Q: How does a small helical protein grip a site that mixes aromatic rings with positive charges? The target is RNA 2',3'-cyclic phosphodiesterase from Photobacterium aquae.

Target: MKEKKQRLFFALEPDKNSADYPKLRQTLSGLPRNCRPVPVDNLHLTLAFVGSVAPAVRQSLERSAARIAPVPQFHICLDQLGYWARSRILWLGTSSPPPALQDLASQLRDTTAACGLPTEHRPYLPHITLAKSVPGKPTPPVSTLPLRFHFRRFGLYISEPAPHGGSVRYTCIADWPLAPN

Starting 65-residue minibinder: MTDFEDYLRRAARRARRAMRRSRGPARREFERLIEALEREGFSDAPFALQEIAFDLEHLIDRAER

Here is the predicted structure of the unmutated complex.
Amino acid sequence: MKEKKQRLFFALEPDKNSADYPKLRQTLSGLPRNCRPVPVDNLHLTLAFVGSVAPAVRQSLERSAARIAPVPQFHICLDQLGYWARSRILWLGTSSPPPALQDLASQLRDTTAACGLPTEHRPYLPHITLAKSVPGKPTPPVSTLPLRFHFRRFGLYISEPAPHGGSVRYTCIADWPLAPN
Amino acid sequence: MTDFEDYLRRAARRARRAMRRSRGPARREFERLIEALEREGFSDAPFALQEIAFDLEHLIDRAER
């Protein structure tokens, strides 16, 4: 009997109750009509790619994530709008990546690698994907940046087909606290 | 190391096989995703490729059903 694999990744989710969340929604609303905006409920900052894994590997990942060295809570200032022309991806980035974010991503990549999964070795680039299939570099409203978010938790997310079809849905299936300041 | 690149290359090969059985909008989506994955060369947009790979794997699952 074949075990069903799950498509997983570690990530941070912008808090819907934060003061700048409405500006994030406004940024999405201002995108060109001929692109694929990321659904608001799917917006995230990836920490580590996991891939398709069996339940036993998922259980190992969850146990290992619970045991990483403590990482303090942090704020991020998203002050850059980026565009990758070949993949046609529009994203938000930061000129000042928090050291805690770098540490968290590094520990989760080490955790994923220790489970025998594919490892990204290029430098970590924190970003939130806003839209795919963006046909050219847009001129976004400057007044929506910078955006500030406070992260208190990180999570393991599953990628599944949406109930209505045509897209995917990201759902948090486990999460862990960051250390208080 | 190129472990993640190897994963992505395997995903692209699976996608090309599934694309040969696909027509119309599904085939065009395969072409777009494969092009995005391969033309970035894994050098310019490393973290965007995870999302593209997942989109591609879901599309393969539908095509193989």

A: It must cover greasy surfaces without leaving buried charges unpaired. All structures and outcomes here are computed, not measured. Each round replaces binder residues in the incumbent, the best design so far.

Q: Binder Phe4, in the first helix, rests on target Phe49 and Glu120. Does F4Y lose or gain affinity?

A: Neither, by prediction. Tyrosine keeps both partners and adds target Thr119, to no evident benefit.

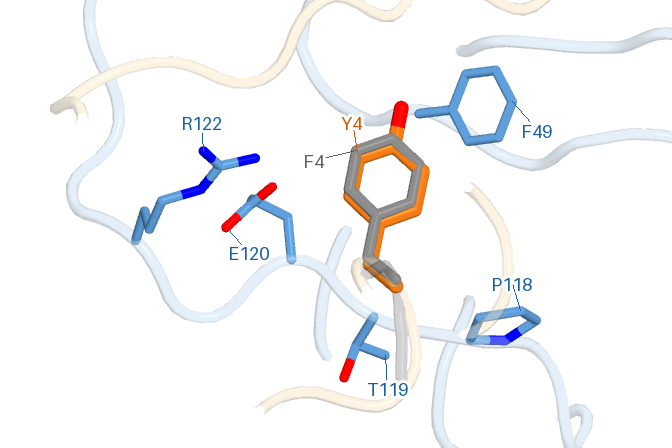
F4Y is shown with target Phe49 and Glu120, the old side chain gray, the new orange and the target blue. These views use one predicted model apiece and draw its polar contacts as dashes; some don't hold up in repeat predictions, and the text doesn't count them.

Q: Binder Arg32, in the second helix, lies near the like-charged target Arg36. Phe54, in the third, contacts target Arg7, Leu8, Phe9, Phe49, Gly51 and Ser159. Is R32E with F54M a gain?

A: No, predicted affinity is about unchanged. Glu32 hydrogen-bonds to target Ser133, while Met54 keeps only Phe9 and Phe49. Relieved repulsion may offset lost packing.

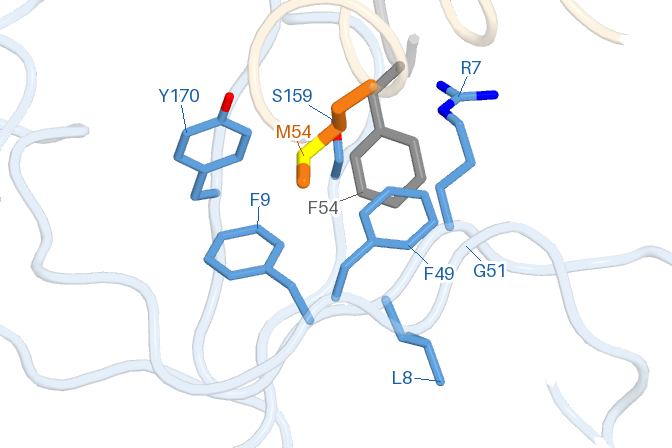
F54M is shown with target Phe9 and Phe49.

Q: Binder Phe42, in a loop, makes a backbone hydrogen bond to target Arg122. Can I order F42L with F4L without losing binding?

A: Yes, modelled binding holds steady. Leu42 keeps that bond, which needs no particular side chain, and Leu4 covers target Phe49, Pro118 and Glu120.

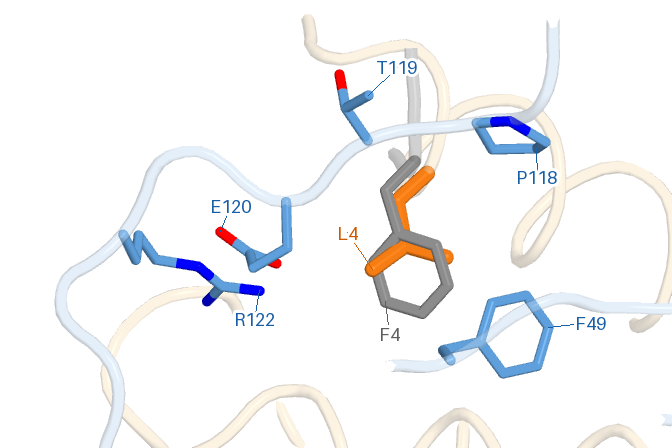
F4L is shown with target Phe49 and Pro118.

Q: Binder Arg39, in the second helix, only grazes target Arg86. R39G would impair recognition. True?

A: Not true; predicted recognition improves, and this becomes the incumbent. Glycine also hardly reaches Arg86, while binder Ser43 gains a backbone hydrogen bond to target Arg122. Removing a positive charge near Arg86 may help, but the contacts leave the cause open.

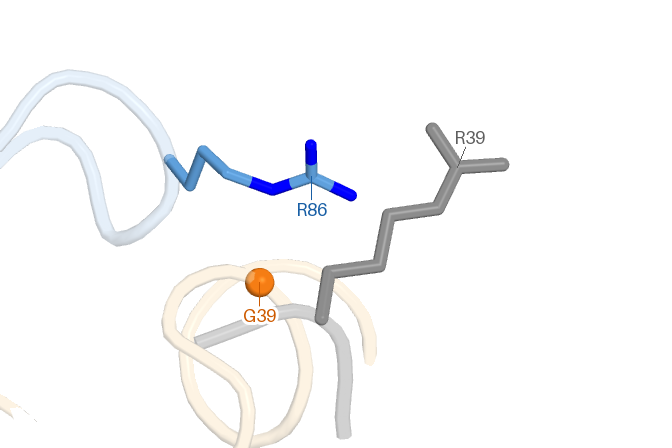
R39G is shown with target Arg86.

Q: Binder Glu40 leans on target Arg86, and the loop's Asp44 skims target Trp84, Arg122 and Leu125. Do F4L, E40D and D44A together lose or gain affinity?

A: Neither is predicted. Leu4 stays on target Phe49, Asp40 stays on Arg86, and Ala44 makes a backbone hydrogen bond to Arg122.

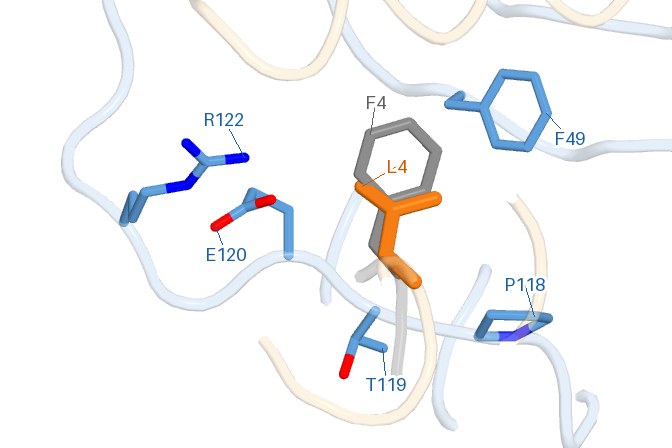
F4L is shown with target Phe49 and Glu120.

Q: Besides Ser43's bond, binder Pro46 sits against target Glu120 and Arg122, and Asp61 forms a salt bridge with target Arg7. Is S43A with P46D and D61Y a gain?

A: No, predicted affinity falls. The binder shifts, Ala43 loses the bond, Asp46 bonds to target Ser87, and Tyr61 lies against Arg7 and Pro161. Losing the charge pair or proline's rigidity could be responsible.

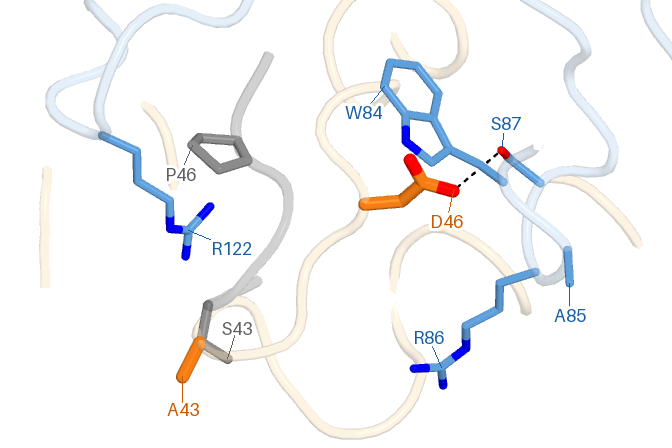
P46D and S43A are shown with target Ser87 and Arg122, the old binder laid onto the new pose.

Q: Binder Asp3, near the chain's start, touches target Pro118, and Asp61 pairs with Arg7. Can I safely order D3T with D61Q?

A: No, binding is expected to drop. Thr3 makes only glancing contact, and Gln61 trades the salt bridge for a hydrogen bond. Both setbacks involving position 61 remove its charge, which is suggestive, though neither isolates it.

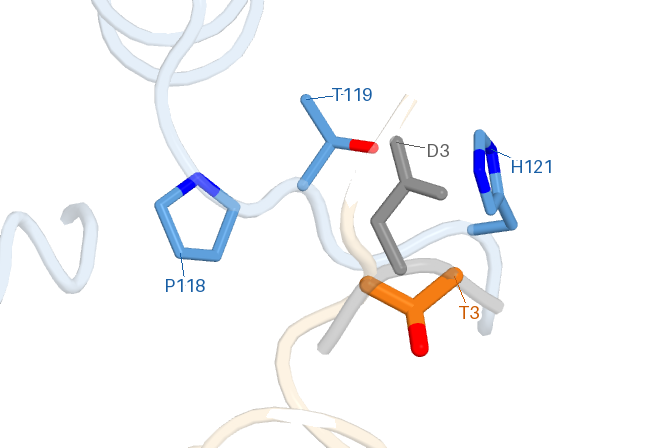
D3T is shown with target Pro118, Thr119 and His121.

Q: The incumbent's Phe4 contacts target Phe49 and Glu120 and bonds backbone to backbone with Thr119. F4L alone would impair recognition. True?

A: Not true; predicted recognition stays steady. Leucine loses the backbone bond but keeps the packing, so a ring seems unnecessary.

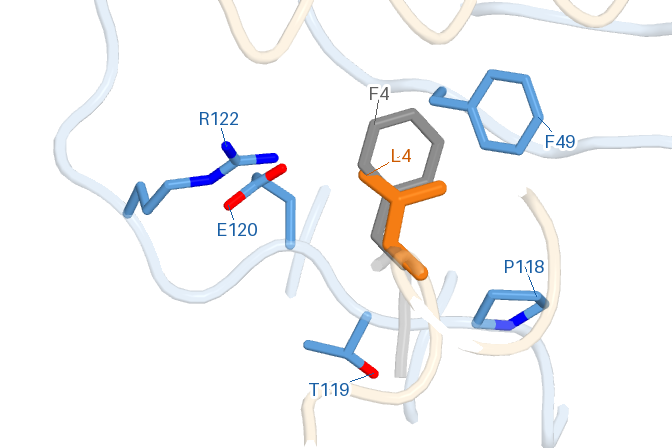
F4L is shown with target Phe49, Thr119 and Glu120.

Q: Binder Asp55, in the third helix, forms a salt bridge with target Lys132. Does D55E lose or gain affinity?

A: Neither, as modelled. The longer acid pairs with both Lys132 and target Arg36, so an extra salt bridge need not help.

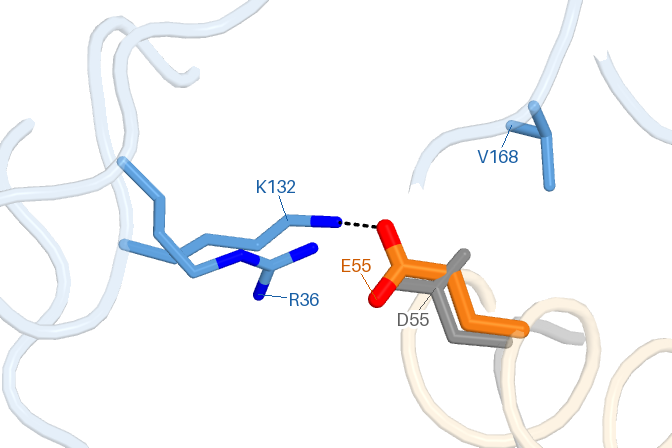
D55E is shown with target Arg36 and Lys132.

Q: Binder Glu57 pairs with target Arg7 and hydrogen-bonds to Ser52, while Phe4 lies on Phe49. Is F4W with E57K a gain?

A: No, predicted affinity falls sharply. No reliable pose emerges, so the new contacts are unknown. Lysine might repel Arg7, or tryptophan might be too bulky.

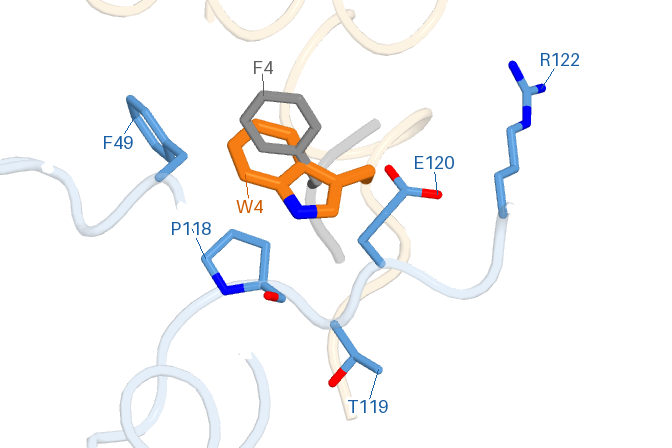
The F4W site is shown with target Phe49 and Glu120.

Q: Binder Phe4 and Glu40 still touch target Phe49 and Arg86, and Asp44 hardly reaches Trp84. Can I safely order F4L, E40D and D44L?

A: Yes, predicted binding improves, and all three enter the incumbent. Leu4 adds target Pro118, Asp40 eases away from Arg86, and Leu44 settles on Trp84 with a backbone bond to Arg122. The matching alanine variant was neutral, which points to Leu44, probably through its larger greasy surface against the indole ring.

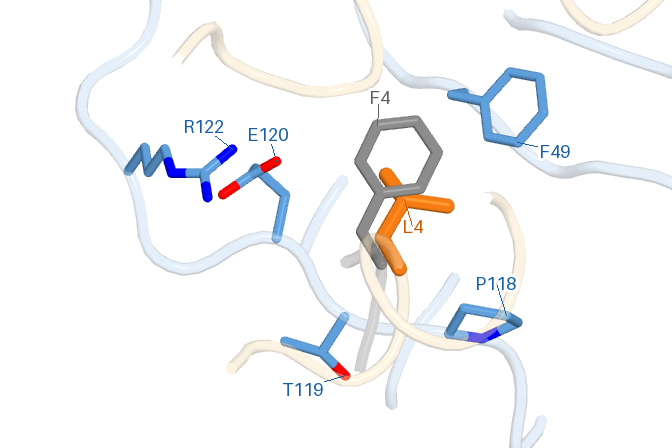
F4L is shown with target Phe49, Pro118 and Thr119.

Q: Binder Arg32 contacts target Arg36 and Ser133, Asp55 pairs with Lys132, and His58 bonds to Arg7 and Ser159 while touching Glu160, Pro161 and Val168. R32D, D55E and H58N together would impair recognition. True?

A: True, severely so in the prediction. Asp32 makes little contact, Glu55 adds target Tyr170, and Asn58 keeps bonds to Arg7 and Ser159. The binder shifts and its Leu4 leaves target Phe49, which may outweigh those polar contacts.

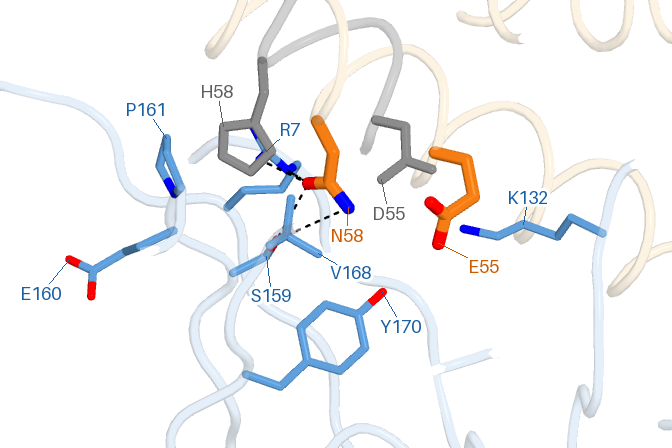
H58N and D55E are shown with target Arg7, Lys132 and Ser159.

Q: Binder Thr2 rests on target His121, and His58 bonds to Arg7 and Ser159. Does T2E with H58N lose or gain affinity?

A: It is predicted to gain, and both are carried forward. Glu2 lies on target Pro118 and bonds backbone to backbone with Thr119, while Asn58 keeps only Val168. Binder Leu8 now reaches target Phe49, so a better-seated first helix may be the reason, though neither replacement is isolated.

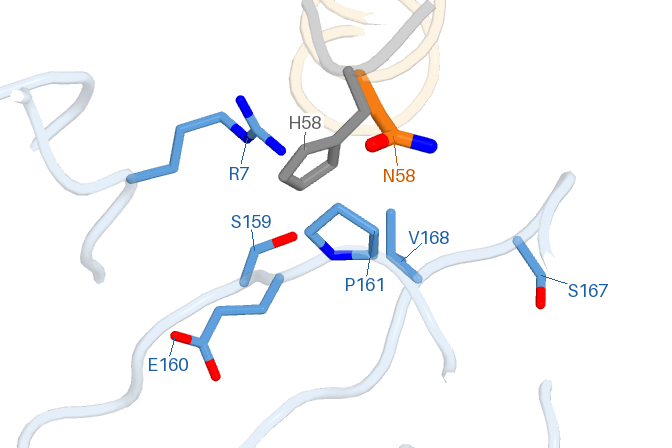
H58N is shown with target Arg7, Ser159 and Val168.

Q: Asp55 still pairs with target Lys132. Is D55E a gain in this incumbent?

A: No, predicted affinity drops steeply. Glu55 keeps Lys132 and touches target Val168, but binder Leu4 loses Thr119 and binder Leu8 loses Phe49. The extra length, tolerated earlier, may disturb this design's seating.

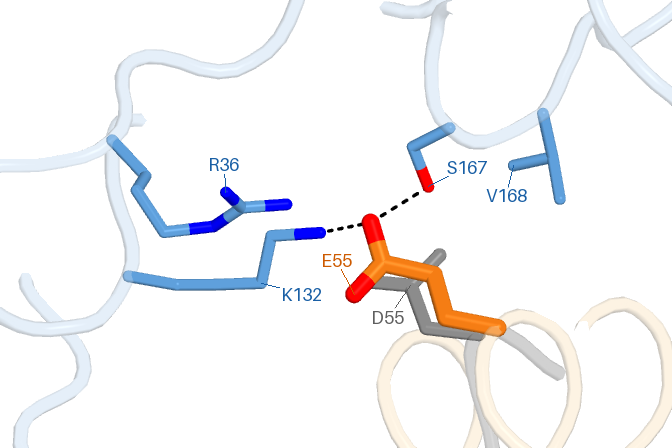
D55E is shown with target Lys132 and Val168.

Q: Binder Pro46 touches target Glu120, and Phe54 spans the strands around target Phe9 and Phe49. Can I safely order P46A with F54M?

A: No, a large loss is predicted. Ala46 keeps Glu120, but Met54 gives up target Arg7, Leu8 and Gly51. A flexible chain may fill this patch less well than a ring, though methionine was tolerated alongside R32E and losing proline could also matter.

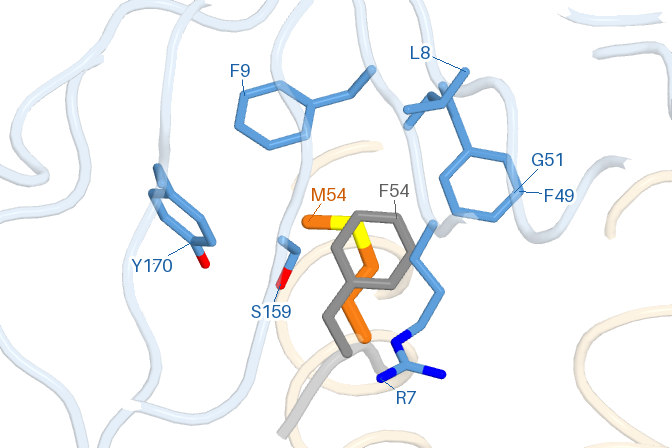
F54M is shown with target Phe9, Phe49 and Ser159.

Q: Binder Ala45, in the loop, touches target Arg122, with Phe54 and Asp55 placed as before. A45P, F54M and D55E together would impair recognition. True?

A: True, and the predicted loss is large. Pro45 moves to target Trp84, Met54 touches only Phe9, Phe49 and Tyr170, and Glu55 pairs with Arg36 and Lys132. D55E alone already costs heavily, so the others' share is unclear.

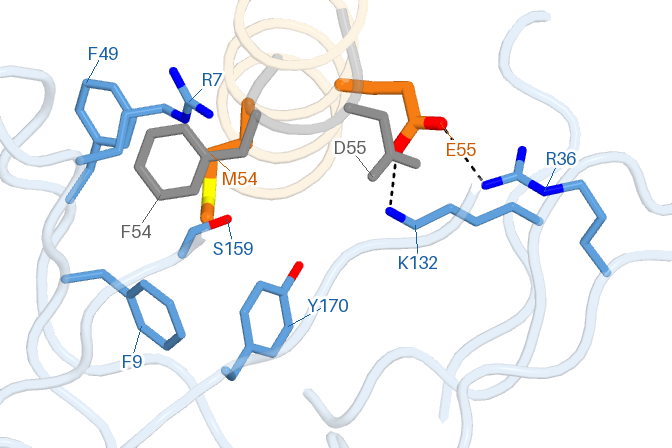
F54M and D55E are shown with target Phe9, Phe49 and Lys132.

Q: Binder Arg32 contacts target Arg36 and Ser133, Ala45 touches Arg122, and Asp55 pairs with Lys132. Do R32D, A45P and D55E lose or gain affinity?

A: They lose it, by prediction. Asp32 touches Arg36, Pro45 meets target Trp84 and Leu125, and Glu55 adds Val168 and Tyr170. The binder shifts and its Leu4 comes off target Phe49 and Pro118, a plausible cause.

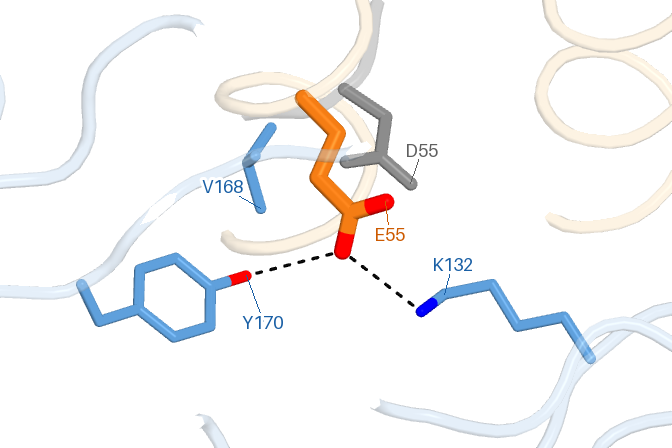
D55E is shown with target Lys132, Val168 and Tyr170.

Q: Binder Asp3 skims target Pro118, Leu4 nestles between Phe49 and the Pro118 loop, and Ala36 makes a backbone bond to Ser87. Is D3E with L4Q and A36Q a gain?

A: No, predicted affinity is far lower. Glu3 touches Pro118 and Gln36 adds target Lys132 and Ser133, but Gln4 scarcely engages. A polar amide probably suits that greasy spot poorly, though it is not tested alone.

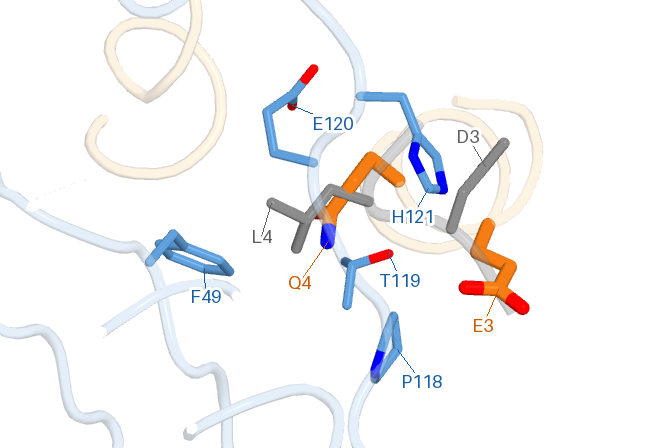
L4Q and D3E are shown with target Phe49 and Pro118.

Q: Which design comes out best?

A: The one carrying T2E, F4L, R39G, E40D, D44L and H58N. It has a confidently modelled interface and is predicted to bind far better than the start.

Final sequence: MEDLEDYLRRAARRARRAMRRSRGPARREFERLIEALEGDGFSLAPFALQEIAFDLENLIDRAER

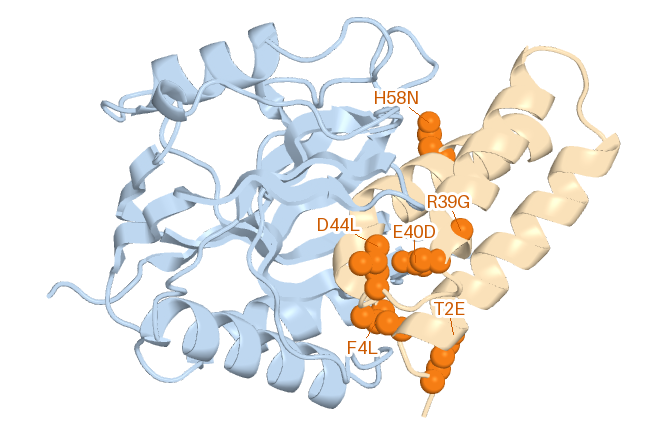
The final complex is shown with the target pale blue, the binder pale orange and the changed side chains as orange spheres.

Q: What does this target want from a binder?

A: The predictions favor hydrophobic packing edged with acids. Binder position 4 accepts leucine, phenylalanine or tyrosine against target Phe49, and position 44 favors leucine against Trp84. Phenylalanine is the safer choice at 54, over target Phe9 and Phe49. Binder Phe47, Gln50 and Glu51 also carry the interface, but go unvaried.

Around that core, the predictions favor aspartate at 55 facing target Lys132, glycine over arginine at 39 and, less certainly, an acid at 61 facing target Arg7. Combinations that put glutamine or tryptophan at 4, put lysine at 57, or remove Pro46 fare poorly, although the individual blame is uncertain. Above all, the predictions argue against adding polar contacts at the cost of unseating the first helix from target Phe49.